User: A glutamate ends the sequence of my target, a DUF7660 family protein from Burkholderia, and lies in the site a nanobody is designed to cover.

The target is: MELSELVSRIESKEELADFVGQLLKDLEENRAEWENQTLERFLLAMESWIRSMDSFYKNTNQEVPVTPNWRTLGDILYAAKIYE

The starting nanobody is: EVQLVESGGGVVQPGGSLRLSCAASGFGFLILRSYWYRQAAGIERELIASISVRGKIEYVDSVKGRFTISRDNSENTMYLQMNSLRAEDTGLYYCTAKFLYVNDLGGMLVKYYWGQGTLVTVSS

A model of the two together, with the target as the first chain:
Amino acid sequence: MELSELVSRIESKEELADFVGQLLKDLEENRAEWENQTLERFLLAMESWIRSMDSFYKNTNQEVPVTPNWRTLGDILYAAKIYE
Amino acid sequence: EVQLVESGGGVVQPGGSLRLSCAASGFGFLILRSYWYRQAAGIERELIASISVRGKIEYVDSVKGRFTISRDNSENTMYLQMNSLRAEDTGLYYCTAKFLYVNDLGGMLVKYYWGQGTLVTVSS
């Protein structure tokens, strides 16, 4: 199952933890495919995403997360891989 | 449902300029990075320039200083300003972009879409 599909299914802290494990495996096996493959780039992308993510949810016809849940955290982590 | 449409190609003399545009139609996405490729007849496509949503720009050495990529986030449009054109720049110019979508469950999906290309001819 692709990472994007895994993140969409997160409903619990256990599923979030499992997703983080899969994210680490993906980094180890497919590093060249990561936009943000160093800790510094990952954290910078994460910060940038968090500051701007409301427009993503609005543009994709989703409710902006006012109260974050386990999936919101998964979204942030996945976005930190790909946000350029 | 999403289309990328290139425009601005044409015939120009060496040393001339052209401005290519690439407009994304549709809604429900974020463009993470936009790319220009070119392809001369019988040759593989060559990545020549890219620009990210955060404004990170990259060029291939052969176009540095002559080509300028830019984007207008409000119109989902990106541009390639091509100056000091040479015969070797002749080819079909494609835009492509890395799109971020969501499925019905809110899962993030990354997809690439390609335009049909716009022809640039630099003739002596």
């Amino acid at each position: 199952m692709e990472l994007s599909e895994l993140v969409s299914r997160i409903e619990s802290k256990e599923e979030l933890a499992d997703f983080v494990g899969q994210l680490l495996k993906d980094l180890e096996e497919n590093r060249a495919e990561w936009e943000n493959q160093t800790l510094e780039r990952f954290l910078l992308a994460m910060e940038s995403w968090i500051r701007s993510m409301d427009s993503f949810y609005k543009n994709t016809n989703q409710e902006v997360p006012v109260t974050p849940n386990w999936r919101t955290l998964g979204d942030i982590l996945y976005a930190a891989k790909i946000y350029e | 449902e999403v289309q990328l449409v290139e425009s601005g190609g044409g015939v120009v003399q060496p040393g001339g300029s052209l401005r290519l545009s690439c407009a994304a139609s549709g809604f429900g996405f974020l463009i993470l990075r936009s790319y220009w490729y070119r392809q001369a007849a019988g040759i593989e496509r060559e990545l020549i320039a890219s620009i990210s949503v955060r404004g990170k720009i990259e060029y291939v050495d052969s176009v540095k200083g002559r080509f300028t990529i830019s984007r207008d986030n409000s119109e989902n449009t990106m541009y390639l300003q091509m100056n000091s054109l040479r015969a070797e720049d002749t080819g079909l110019y494609y835009c492509t972009a890395k799109f971020l979508y969501v499925n019905d469950l809110g899962g993030m999906l990354v997809k690439y879409y390609w335009g049909q290309g716009t022809l640039v001819t630099v003739s002596s």

How do the two meet?

Reply: The binder's CDR1 and CDR2 loops gather around that glutamate, E84, and its neighbour Y83. CDR3 also reaches E84 and lies across a helical face carrying target W49 and F56. Numbering runs sequentially along each chain, without an antibody scheme. All structures and binding outcomes here come from a structure prediction model, and none is measured.

User: What happens with L30I+N103A?

Reply: Binder L30, in CDR1, grazes target W49, F56 and Y83, while N103, in CDR3, brushes target S8. The pair is predicted to be neutral, so the start remains the reference. I30 rests against target F56 and N59, and A103 has no lasting contact. The effects may be small or may cancel.

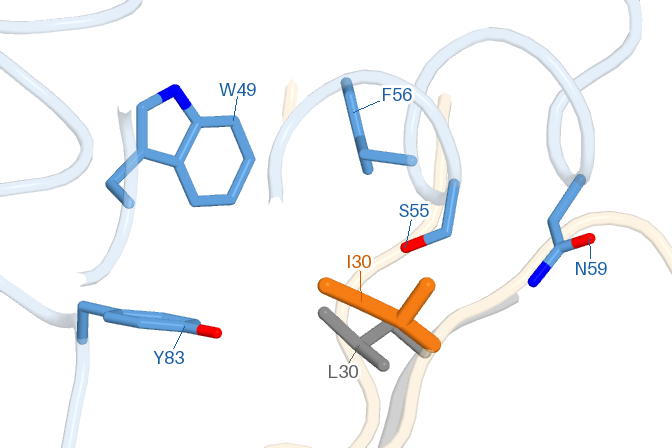
L30I is shown with target W49, S55, F56, N59 and Y83, with the old side chain gray, the new one orange and the target's residues blue. These views use one predicted model apiece and draw its polar contacts as dashes; some don't hold up in repeat predictions, and the text doesn't count them.

User: And V53S, in CDR2?

Reply: The valine leans on target Y83. Replacing it is predicted to boost binding, and this design becomes the reference. S53 forms a main-chain hydrogen bond with the backbone of target E84, although binder L32 loses contact with target I82. A small, unbranched residue probably lets the loop settle against the end of the target chain.

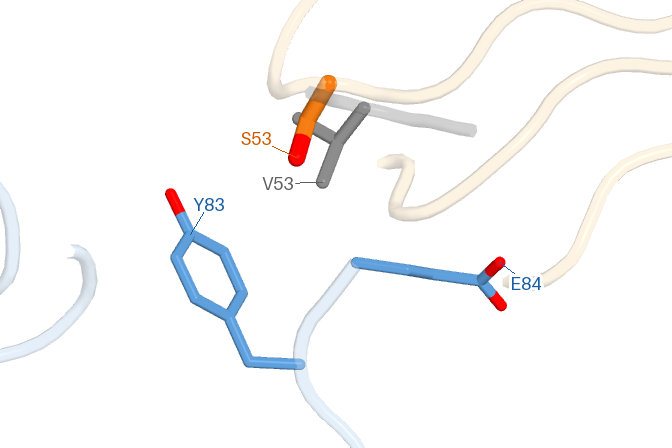
V53S is shown beside target Y83 and E84.

User: What does G106W do?

Reply: G106, in CDR3, hydrogen-bonds through its backbone to target R71. Tryptophan comes out behind in the prediction and is dropped. W106 lies against target E5 and makes backbone hydrogen bonds to S4 and E5, but the R71 link is gone. Accommodating the bulky ring may pull the loop out of a shape that glycine allows.

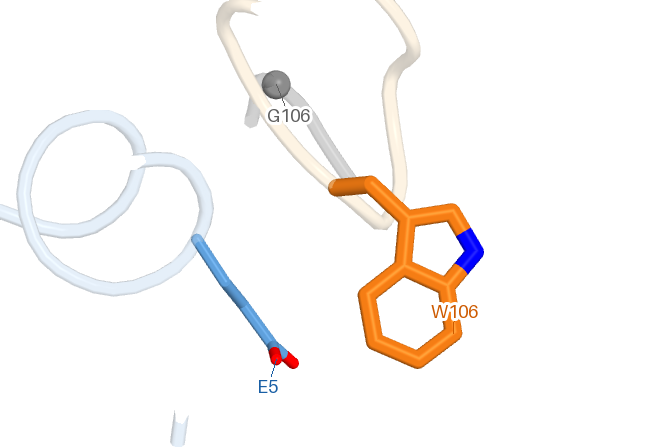
G106W is shown near target E5, with the old binder laid onto the new pose.

User: How about L105Y, next door?

Reply: In the reference, L105 only skims target S8, R9 and R71. The mutation is computed to make little difference, so leucine stays. Y105 sits against target E5 and its backbone bonds to S8, but these contacts bring no evident advantage.

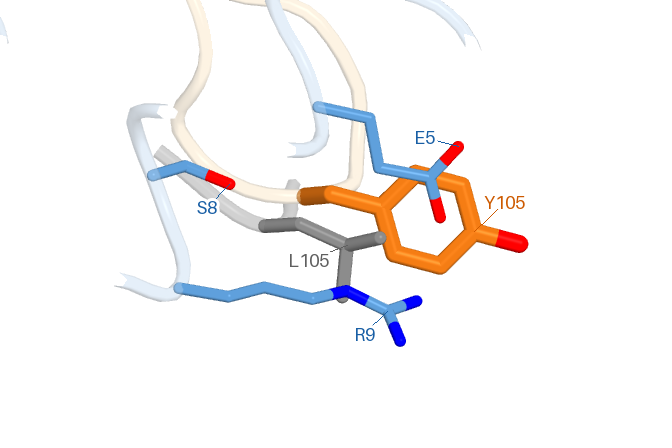
L105Y appears with target E5, S8 and R9.

User: And Y35F+L105F?

Reply: Binder Y35, in CDR1, lightly touches target E84, and L105 has the same glancing contacts as before. This design comes out level in the prediction, and the reference stands. F35 makes no steady contact, while the backbone of F105 bonds to target S8. Either aromatic ring seems tolerated at 105, and the Y35 hydroxyl looks dispensable.

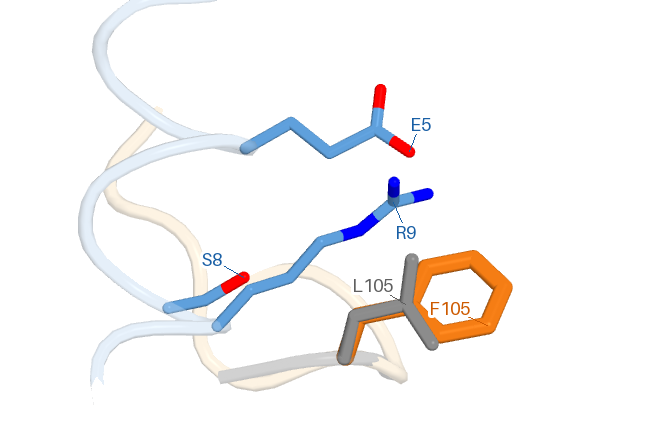
L105F appears with target E5, S8 and R9.

User: What about L100F?

Reply: L100, in CDR3, nestles against target W49 and F56. With phenylalanine the nanobody is less likely to bind, by the model, so leucine is kept. F100 retains those partners and adds target I82, and new polar contacts appear elsewhere, but binder S53 loses its backbone bond to target E84. The larger ring may shift the binder enough to disturb CDR2.

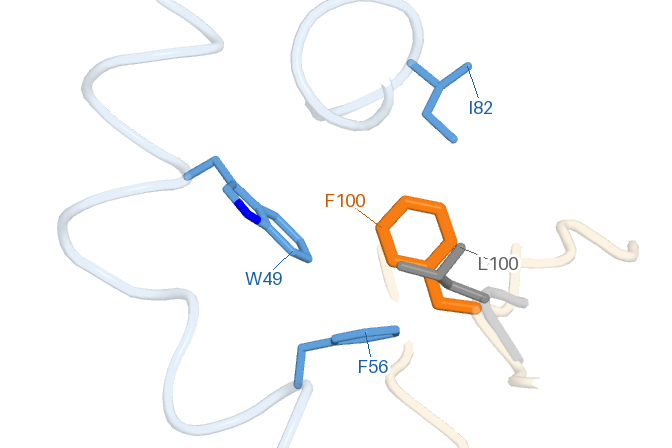
L100F is drawn among target W49, F56 and I82.

User: How does M108I fare?

Reply: M108, also in CDR3, lies against target W49, F56, D75 and Y78, and its backbone bonds to S4. The mutation is computed to be unfavorable and is set aside. I108 still meets F56, D75 and Y78 but loses W49 and S4. Methionine's long, flexible chain probably reaches between the aromatic rings in a way that shorter, branched isoleucine cannot.

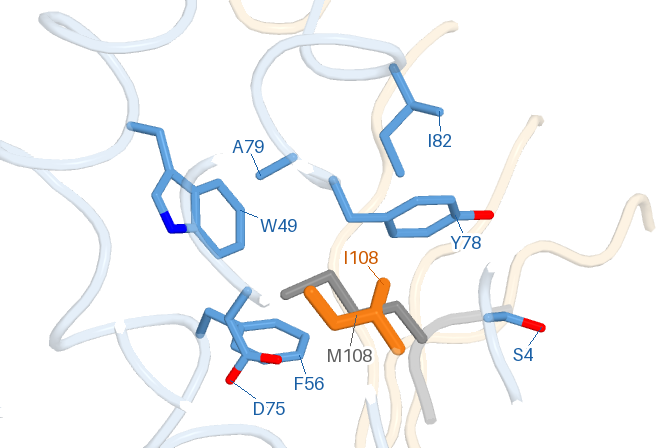
M108I is shown with target S4, W49, F56, D75, Y78, A79 and I82.

User: What comes of Y101F+V102T?

Reply: In CDR3, Y101 has no lasting target contact, while V102 touches target F56, T60 and Q62. Together the mutations are predicted to be beneficial, and both enter the reference. F101 grazes F56, and T102 keeps only T60. Elsewhere, binder K98 gains a hydrogen bond to the backbone of target I82, L30 meets target S55 and L105 meets target R9, while M108 loses its S4 bond. The loop may be seated better, though neither mutation can be credited alone.

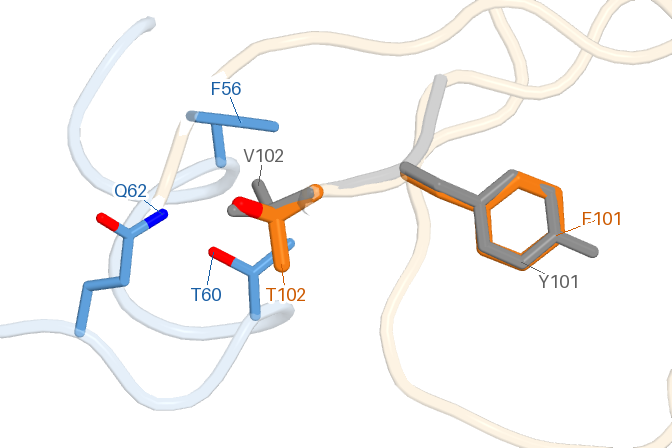
Y101F+V102T is shown with target F56, T60 and Q62.

User: What if F101V follows?

Reply: F101 has just that light contact with target F56. Valine comes out ahead in the prediction and is carried forward. It too only brushes F56, but binder N103 now hydrogen-bonds to target S8. The contacts at 101 do not explain the gain, which may come through loop shape.

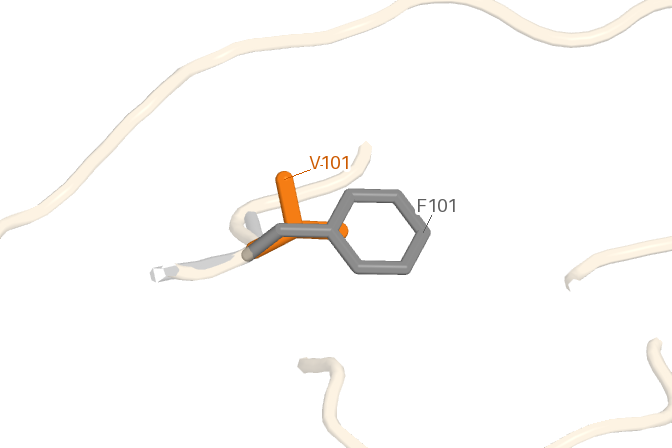
F101V is shown with no target residue close enough to be drawn.

User: And L30D+R54K?

Reply: Binder L30 now rests on target W49, S55 and F56. R54, in CDR2, stretches along target A45, S48, Y83 and E84, pairing backbones with E84. The combination is predicted to diminish binding, so neither is kept. D30 trades packing for hydrogen bonds to target S55, N59 and the F56 backbone. K54 bonds to Y83 and the E84 backbone, but binder S52 and S53 let go of E84. Lost hydrophobic cover, a loosened CDR2 or both could be responsible.

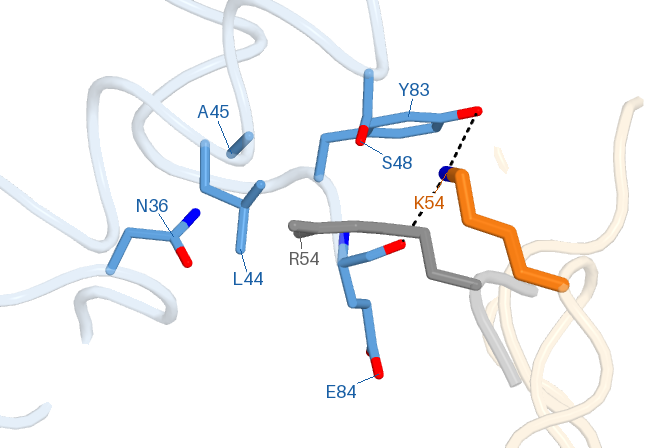
R54K is drawn with target N36, L44, A45, S48, Y83 and E84.

User: What about L30N+R33W?

Reply: L30 covers the same patch, and binder R33, in CDR1, forms a salt bridge with target E84. This design is far less likely to bind, by the model, and the reference holds. N30 hydrogen-bonds to target S55 but leaves the aromatic rings. W33 touches E84 without offering a charge, and binder S52 and R54 lose hydrogen bonds there. A new salt bridge from binder K56 to E84 apparently cannot compensate, though the blame cannot be divided between the mutations.

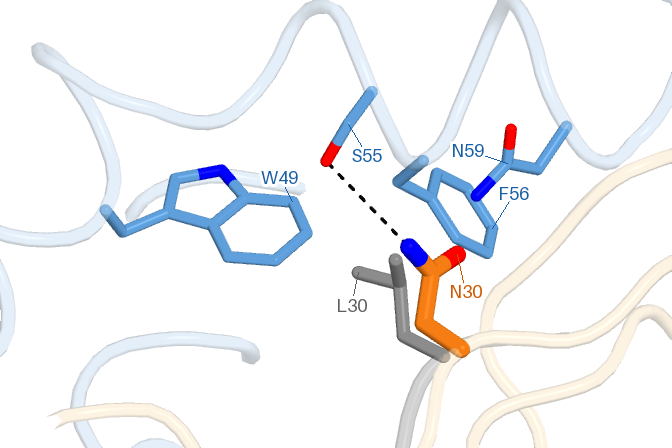
L30N is drawn with target W49, S55, F56 and N59.

User: How does L100Y compare?

Reply: L100 still sits on target W49 and F56. Tyrosine is predicted to be strongly deleterious and is not adopted. Like phenylalanine, it adds target I82 while binder S53 loses its E84 bond. Binder K98 also loses its bond to I82, and R54 leaves target A45. Both results suggest that a ring here crowds the interface at the expense of neighbouring contacts.

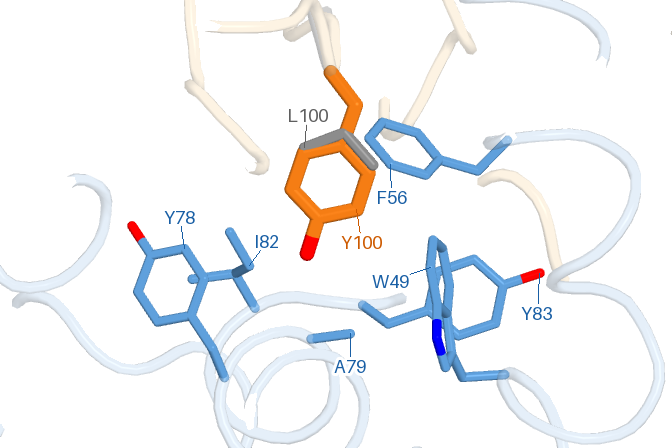
L100Y appears among target W49, F56, Y78, A79, I82 and Y83.

User: And F99V?

Reply: F99, in CDR3, makes no persistent contact with the target. The mutation is predicted to be neutral, leaving the reference unchanged. V99 makes none either, which may explain the tolerance, although binder L30 slips off target S55 and K98 loses its bond to target I82.

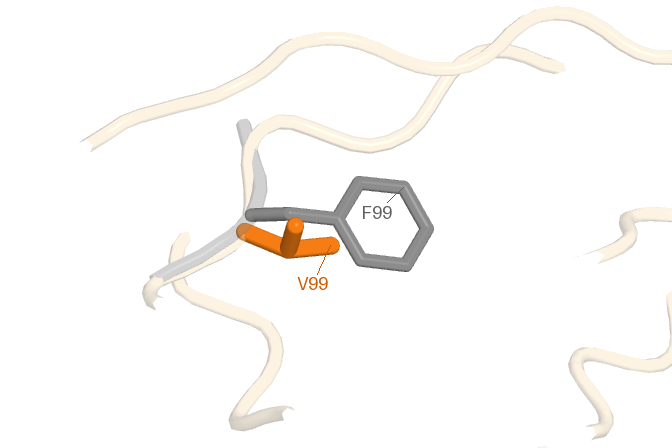
F99V is shown with no target residue near enough to draw.

User: What does K98H+L105N do?

Reply: Binder K98, in CDR3, forms a salt bridge with target E84 and bonds to the I82 backbone. L105 lies on target S8 and R9, with its backbone bonded to R71. The design comes out far behind in the prediction and is discarded. H98 merely grazes target E35, and N105 keeps only the R71 bond. Histidine is shorter than lysine and mostly uncharged, so the lost salt bridge is a plausible cause, but lost packing at 105 may contribute.

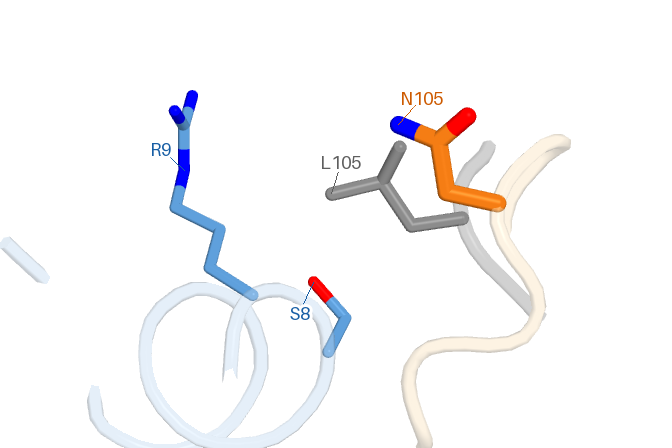
L105N is shown beside target S8 and R9.

User: What happens with L32R?

Reply: L32, in CDR1, rests against target Y83. Arginine is computed to be highly unfavorable, so leucine remains. R32 forms a salt bridge with target E35, bonds to the I82 backbone and touches E84, but the whole binder shifts. Binder F29 takes over W49 and S55 from L30 and loses its own bond to target N59. Satisfying the new charge seems to cost the original fit.

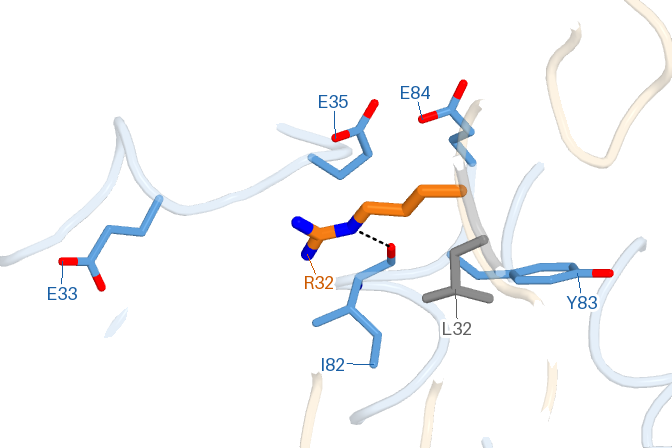
L32R is drawn with target E33, E35, I82, Y83 and E84.

User: And V101T?

Reply: V101 makes only glancing contact with target F56. With threonine the nanobody is about as likely to bind, by the model, and valine stays. T101 brushes F56 in the same way, suggesting that a small branched shape matters more here than polarity.

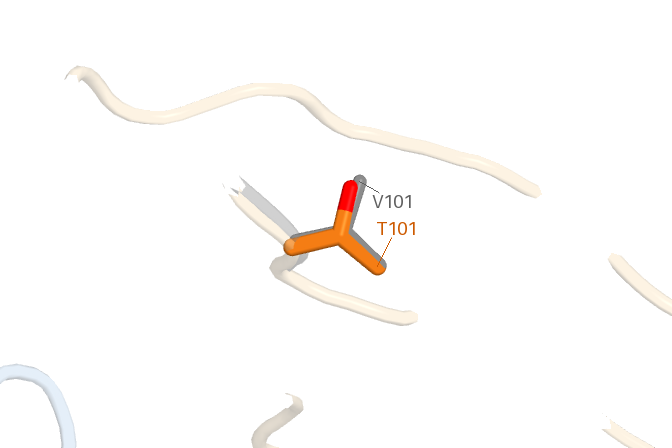
V101T is shown without target residues, as none is close enough.

User: Which design is best overall?

Reply: It carries V53S+Y101V+V102T and comes out far ahead of the start in the prediction, with moderate confidence in the modelled interface.

Its sequence is: EVQLVESGGGVVQPGGSLRLSCAASGFGFLILRSYWYRQAAGIERELIASISSRGKIEYVDSVKGRFTISRDNSENTMYLQMNSLRAEDTGLYYCTAKFLVTNDLGGMLVKYYWGQGTLVTVSS

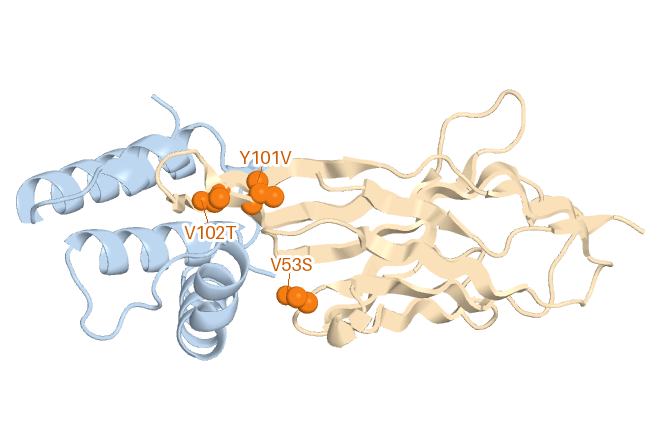
The whole final complex is shown with the target pale blue, the binder pale orange and the side chains that differ from the start as orange spheres.

User: So what does this target want from a binder?

Reply: The predictions favor surrounding target E84 with positive charge from binder R33 and K98, and with hydrogen bonds from S52, a small S53 and R54. On target W49 and F56 they favor flexible, nonaromatic hydrophobic side chains, namely binder L30, L100 and M108, with L32 against target Y83. In the rest of CDR3 they favor glycine at 106 and a small branched residue at 101 alongside T102, while 99 accepts valine and 105 accepts aromatic rings.

They disfavor rings at 100, isoleucine at 108, tryptophan at 106 and arginine at 32. Polar residues at 30 and replacements of R33, R54 or K98 also look risky, though that evidence comes only from paired mutations. Above all, they argue against adding a local contact at the price of the arrangement around E84 or the cover over the target's aromatic patch.